The binder covers a largely hydrophobic patch on a DUF4154 domain-containing protein from Caulobacteraceae. Helical segments supply much of this surface, with methionine and phenylalanine side chains exposed and positively charged residues along the rim. The structures described here, and every gain, loss or tie in binding, come from computation and have not been measured.

The target sequence is: MLAGFSPVQAGDGAREIQVATRTLSFLDGGPTGKVVFAIVFDPSKPASVAEKDQVMAALGSGMAASGVTVVGKPVDISALSSAGDAGALYLTRGVNYAAAGAYAKSKKMLSISSDMACVQSGACVMSVAATPKVEIVVNSATAAAIGARFKAAFKMMIREI

The starting binder, a 63-residue helical miniprotein, is: MTIEEFEKLIREMVKEDPKKVKEAREALKVFKELFVEEESEEVMNAFFDEVEKELEEIEKKAQ

At the start, the binder's first helix gathers around target Met156. Its second helix runs across the patch, setting Val30 against target Phe26, Leu34 against target Val19, Arg22 and Val134, and Phe35 against target Val134, Ile136 and Met157. Each variant is built on the best design so far, called the current lead, which is initially this one.

Against the target, the variant with Leu34Ala and Phe35Leu is predicted to perform far worse than the current lead. It cannot be placed reliably on the target, so there are no new contacts to read. Both edits shrink second-helix side chains that lay against the patch. Lost hydrophobic burial is a reasonable inference, though the pair does not show which edit matters more.

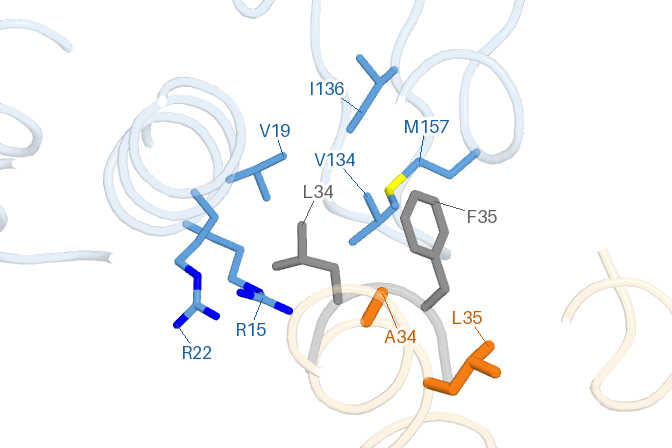
Leu34Ala and Phe35Leu, laid onto the starting pose near target Val19, Arg22, Val134, Ile136 and Met157, with old side chains gray, new ones orange and target residues blue. Each close-up shows one of several predicted models, with close polar atoms joined by dashes; the text follows the consensus of the predictions, so the two can differ.

Of the two, the current lead and a variant with Leu34Pro and Phe35Met, the better predicted binder is the lead, by a wide margin. Again no trustworthy binding mode emerges. Proline lacks the backbone NH that a helix needs, and methionine trades a rigid ring for a flexible chain. Either could undo the contacts around target Val134.

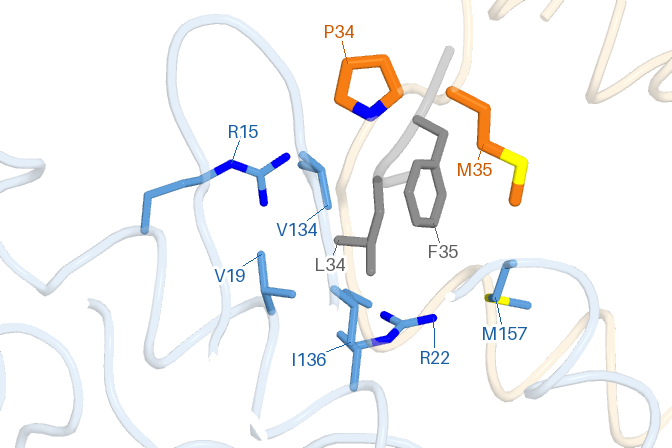
Leu34Pro and Phe35Met, laid onto the starting pose beside target Val19, Arg22, Val134, Ile136 and Met157.

Glu38Asp renders the binder more potent in the prediction, and this variant becomes the lead. The residue, at the end of the second helix, makes no lasting contact with the target in either form, but the whole binder settles differently. Its Met1 now meets target Met157 and forms a backbone hydrogen bond with target Val134, while its Glu5 pairs with target Lys133. In exchange, binder Phe6 and Ile10 leave target Met156, and binder Met13 leaves target Ala153. The gain seems tied to this repositioning, though the contacts do not show how a shorter acid brings it about.

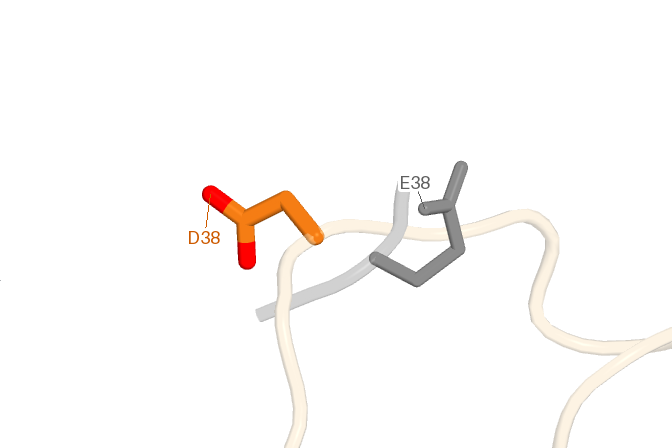
Glu38Asp, with the earlier binder laid onto the new pose and no target residue near enough to draw.

If Phe6Ile is introduced, the predicted verdict for binding is severe impairment. In the lead, this first-helix ring rests on target Met157. Isoleucine meets Met156 instead, and the binder slips toward its starting arrangement, giving up the links to target Val134 and Lys133. Aromatic rings pair well with methionine's polarizable sulfur, and a short, branched side chain is probably a poor substitute.

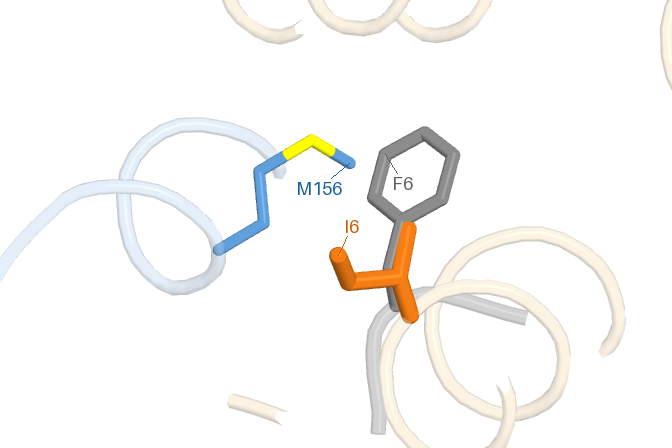
Phe6Ile beside target Met156, with the earlier binder laid onto the new pose.

Glu26Lys with Lys61Glu may render the binder much less potent than the current lead, according to the model, which finds no dependable placement for it. Binder Glu26, in the second helix, only grazed target Ala153, and Lys61, in the third, lay off the interface. A new lysine facing a positively charged rim could be unfavorable, but the two charge reversals cannot be separated.

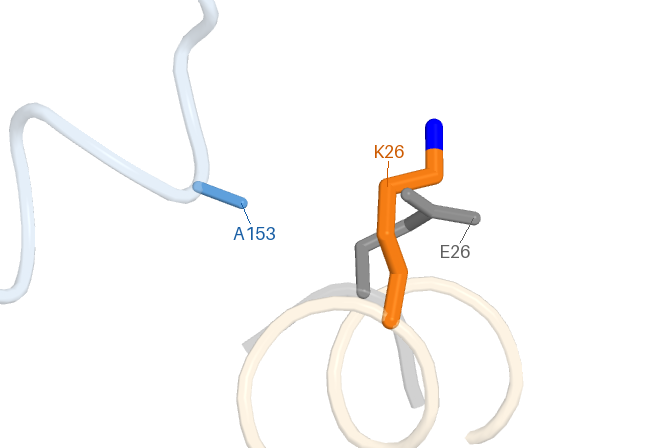
Glu26Lys, laid onto the lead's pose near target Ala153.

Against the target, the Ala62Leu variant is computed to do much worse than the current lead. Neither side chain engages the target from this spot at the end of the third helix, yet the binder moves. Its Glu23 returns to target Lys151 and Ala152, while its Met1 and Glu5 lose their recently gained partners. The retreat resembles that with Phe6Ile, but why this edit causes it is unexplained.

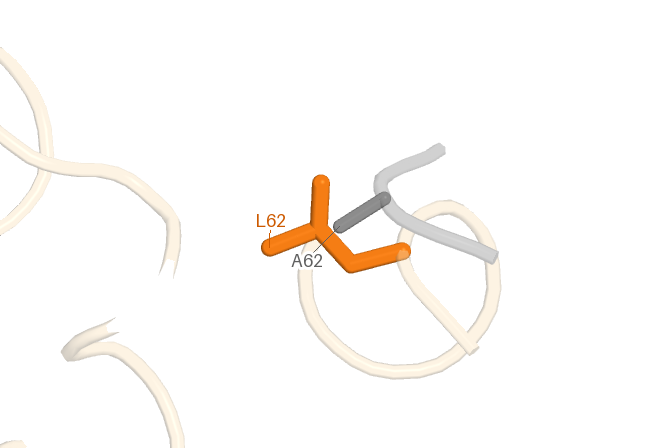
Ala62Leu, with the earlier binder laid onto the new pose and no target residue within drawing range.

Between the current lead and the Glu23Leu variant, neither is clearly the better predicted binder, so the lead stays. Glutamate at this second-helix position had no stable partner on the target, whereas leucine nestles against target Ala152, Ala153 and Met156. Meanwhile binder Phe35 loses touch with target Ile136, so a gain at one end of the helix may be offset at the other.

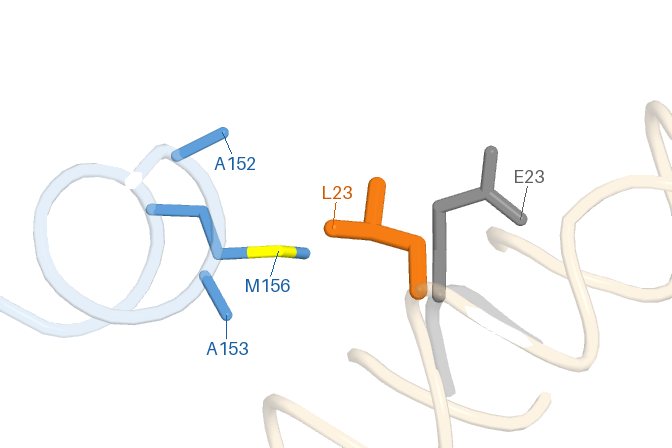
Glu23Leu with target Ala152, Ala153 and Met156.

Leu9Met together with Val36Lys makes the binder more potent by the computed estimate, and both edits are carried forward. In the first helix, Leu9 merely brushed target Met156 and Met157, while the longer, more pliable methionine lies against both. Binder position 36 stays clear of the target, but nearby Glu37 gains a salt bridge to target Arg22, and Asp38 now contacts target Lys133 and hydrogen-bonds to the backbone of Val134. The binder gives up the Met1 hydrogen bond, the Glu5 salt bridge and the contact of Leu34 with target Arg22. Better packing and new polar anchors could both contribute, and neither edit can be credited alone.

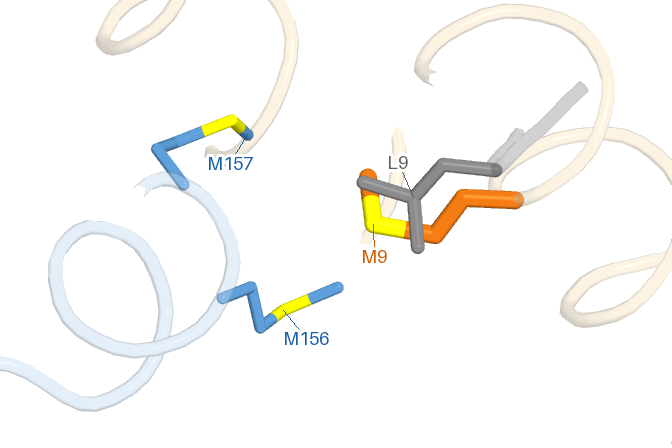
Leu9Met with target Met156 and Met157.

If Val30Phe is introduced, the expected result is a large loss of binding. Binder Val30 sits mid-interface among target Phe26, Ala153, Phe154 and Met157. Phenylalanine keeps those neighbors and reaches target Lys151, but binder Glu33 comes away from target Phe26. The likely reading is that valine already fills the space and a ring crowds it. Touching more residues need not mean fitting better.

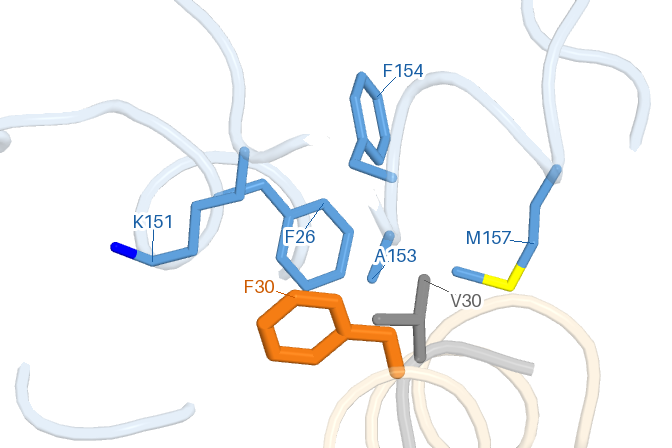
Val30Phe among target Phe26, Lys151, Ala153, Phe154 and Met157.

Glu37Phe may render the binder less potent than the current lead, going by the prediction. Late in the second helix, the salt bridge to target Arg22 gives way to a ring lying against that arginine, and binder Leu34 picks up target Arg22 and Thr23. The added packing apparently fails to repay the lost charge pair.

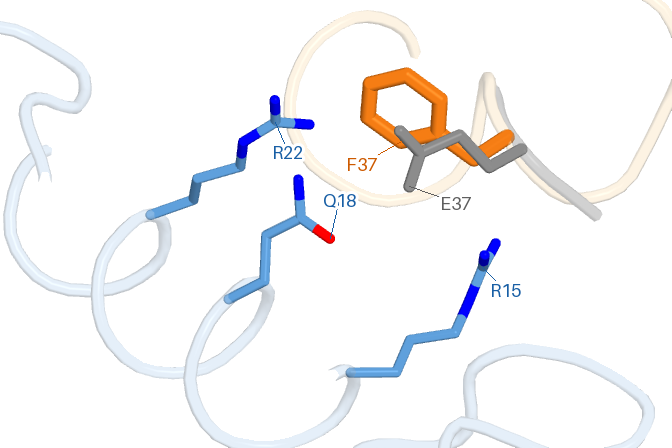
Glu37Phe near target Arg15, Gln18 and Arg22.

Against the target, the Phe31Val variant is predicted to fall far short of the current lead. The second-helix ring lay firmly on target Met157, which valine hardly reaches. Binder Leu34 again gains target Arg22 and Thr23, without rescuing the design. Met157 appears to need a large partner here, and valine's weak preference for helices may add to the cost.

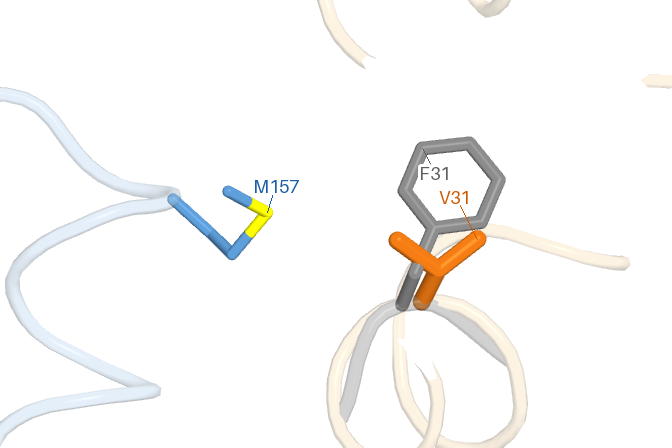
Phe31Val beside target Met157.

Of the current lead and the Phe35Leu variant, the lead is by far the better binder in the model. Leucine touches target Val134 and Met157, just as phenylalanine did, so the identity of the partners does not explain the drop. Presumably the broad ring covers them more completely. Seen alone here, this edit may also account for some of the loss when it was paired with Leu34Ala.

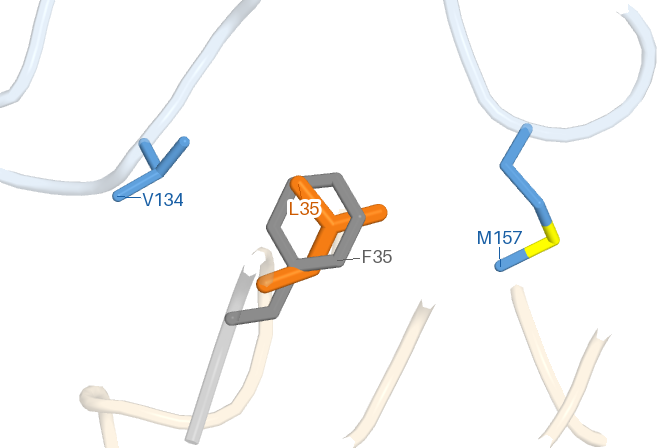
Phe35Leu with target Val134 and Met157.

Phe6Tyr with Lys15Ala raises the binder's predicted potency, and the pair enters the lead. Tyrosine keeps an aromatic ring on target Met157, while position 15, also in the first helix, is out of contact before and after. Binder Ala27 now reaches target Met157 too, and Leu34 exchanges target Ile136 for Arg22 and Thr23. Alanine's strong helix preference could help, as could a subtly reseated ring, but their shares are unknown.

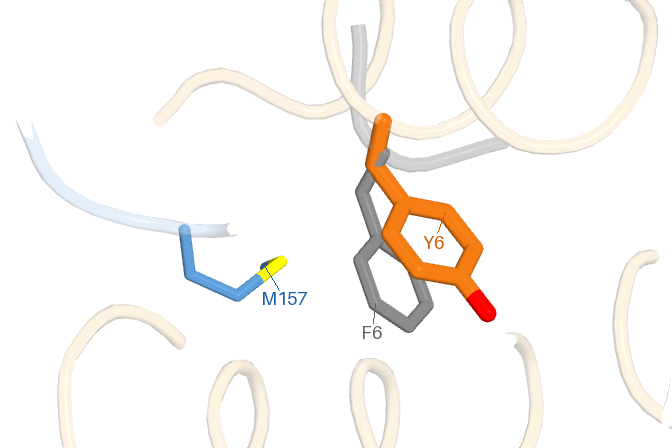
Phe6Tyr beside target Met157.

If Glu23Ile and Ala27Ser are introduced, the computed verdict is impairment. Isoleucine makes real contact with target Met156, which the glutamate only skimmed, but serine turns from target Met157 to Met156. Binder Leu34 also reverses its latest exchange. A hydroxyl may sit poorly among methionines, and both new residues favor helices less than those they replace, so either edit could be responsible.

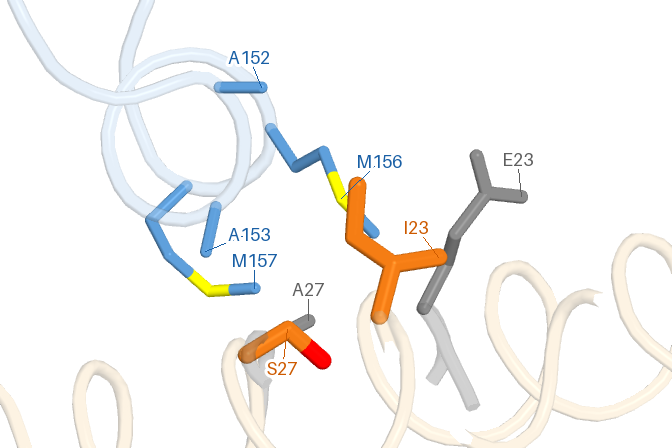
Glu23Ile and Ala27Ser near target Ala152, Ala153, Met156 and Met157.

Glu23Leu, now on its own in the present background, may render the binder more potent than the current lead, the prediction says, and it is kept. Leucine covers target Ala153 and Met156, putting a nonpolar side chain where an acid had little to do. The same edit was neutral earlier, when it came with a lost contact elsewhere. No such loss appears this time, which may be why it now helps. An edit's value can depend on the design that receives it.

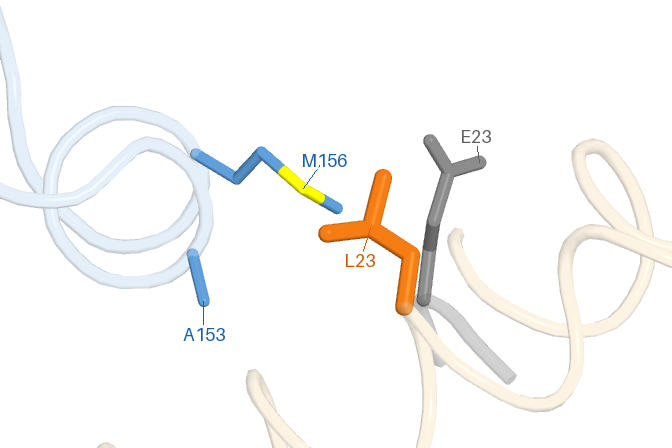
Glu23Leu with target Ala153 and Met156.

Against the target, the Leu34Trp variant is expected to perform far worse than the current lead, and its position on the target becomes uncertain. Binder Leu34 was enclosed by target Arg22, Thr23, Phe26, Ile136 and Phe154, a hollow probably too small for tryptophan. Together with the alanine and proline variants, which also carried edits at position 35, this suggests a site closely matched to leucine.

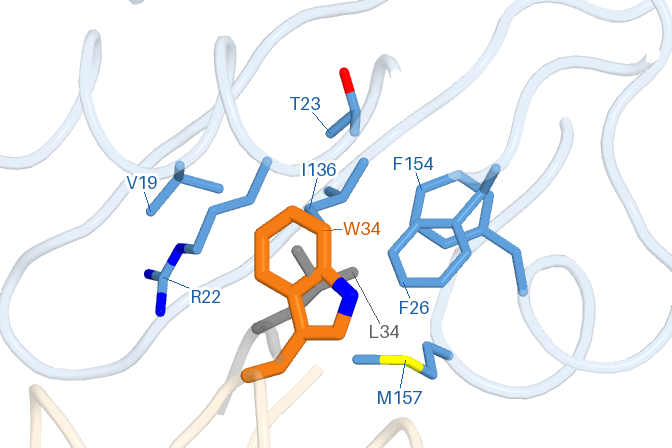
Leu34Trp, laid onto the lead's pose among target Val19, Arg22, Thr23, Phe26, Ile136, Phe154 and Met157.

Of the current lead and a variant with Tyr6Ile and Glu52Asp, the better predicted binder is the lead. Isoleucine still touches target Met157, but binder Met9 and Ala27 lose that residue, and binder Lys36 comes close to the like-charged target Arg22. Binder position 52, in the third helix, remains off the interface. The result echoes Phe6Ile and fits a preference for a ring, although Glu52Asp may contribute.

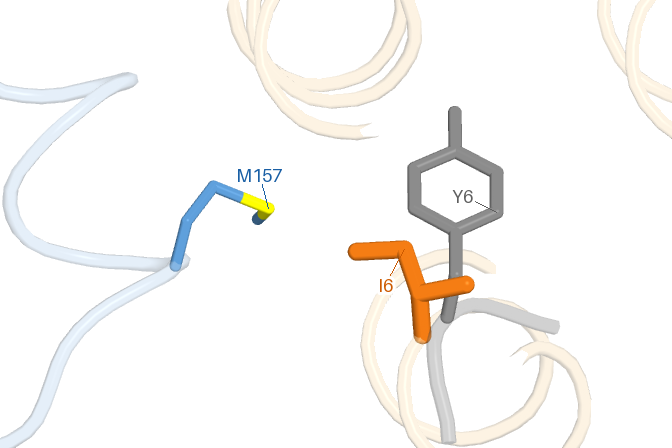
Tyr6Ile beside target Met157.

The best design overall therefore carries Phe6Tyr, Leu9Met, Lys15Ala, Glu23Leu, Val36Lys and Glu38Asp. It is predicted to bind far better than the starting design, with a confidently modelled interface.

Its sequence is: MTIEEYEKMIREMVAEDPKKVKLAREALKVFKELFKEDESEEVMNAFFDEVEKELEEIEKKAQ

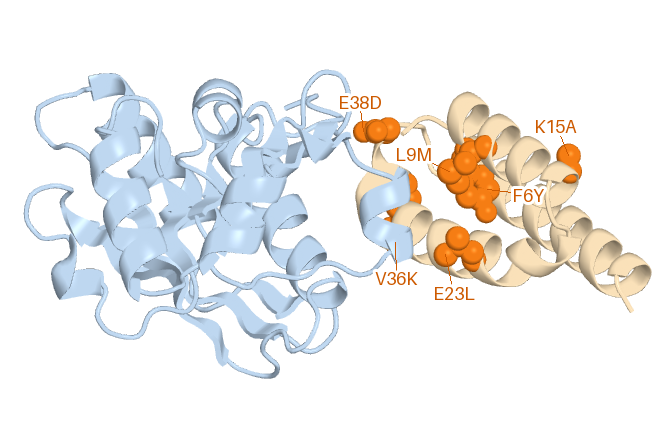
The whole final complex, with the target pale blue, the binder pale orange and the side chains that differ from the start shown as orange spheres.

For this target, the predictions favor a close-fitting hydrophobic center with acids at its edge. Target Met157 is the hub, best served by aromatic rings at binder positions 6, 31 and 35. Binder Met9 and, in the right background, Leu23 extend the nonpolar cover over target Met156, with a small alanine at 27. Beside target Phe26 and Phe154, size appears to matter most, with valine favored at binder position 30 and leucine at 34. At the rim, binder Glu37 pairs with target Arg22, Asp38 with target Arg15 and the backbone of Val134, and Glu39 with target Lys133.

The predictions argue against shrinking the aromatic residues, forcing large rings into positions 30 or 34, and trading the acid at 37 for hydrophobic contact. Proline in the second helix and positive charge facing the rim are also suspect, on less direct evidence. Even positions away from the interface deserve care, since an edit there can change how the whole binder is modelled to sit.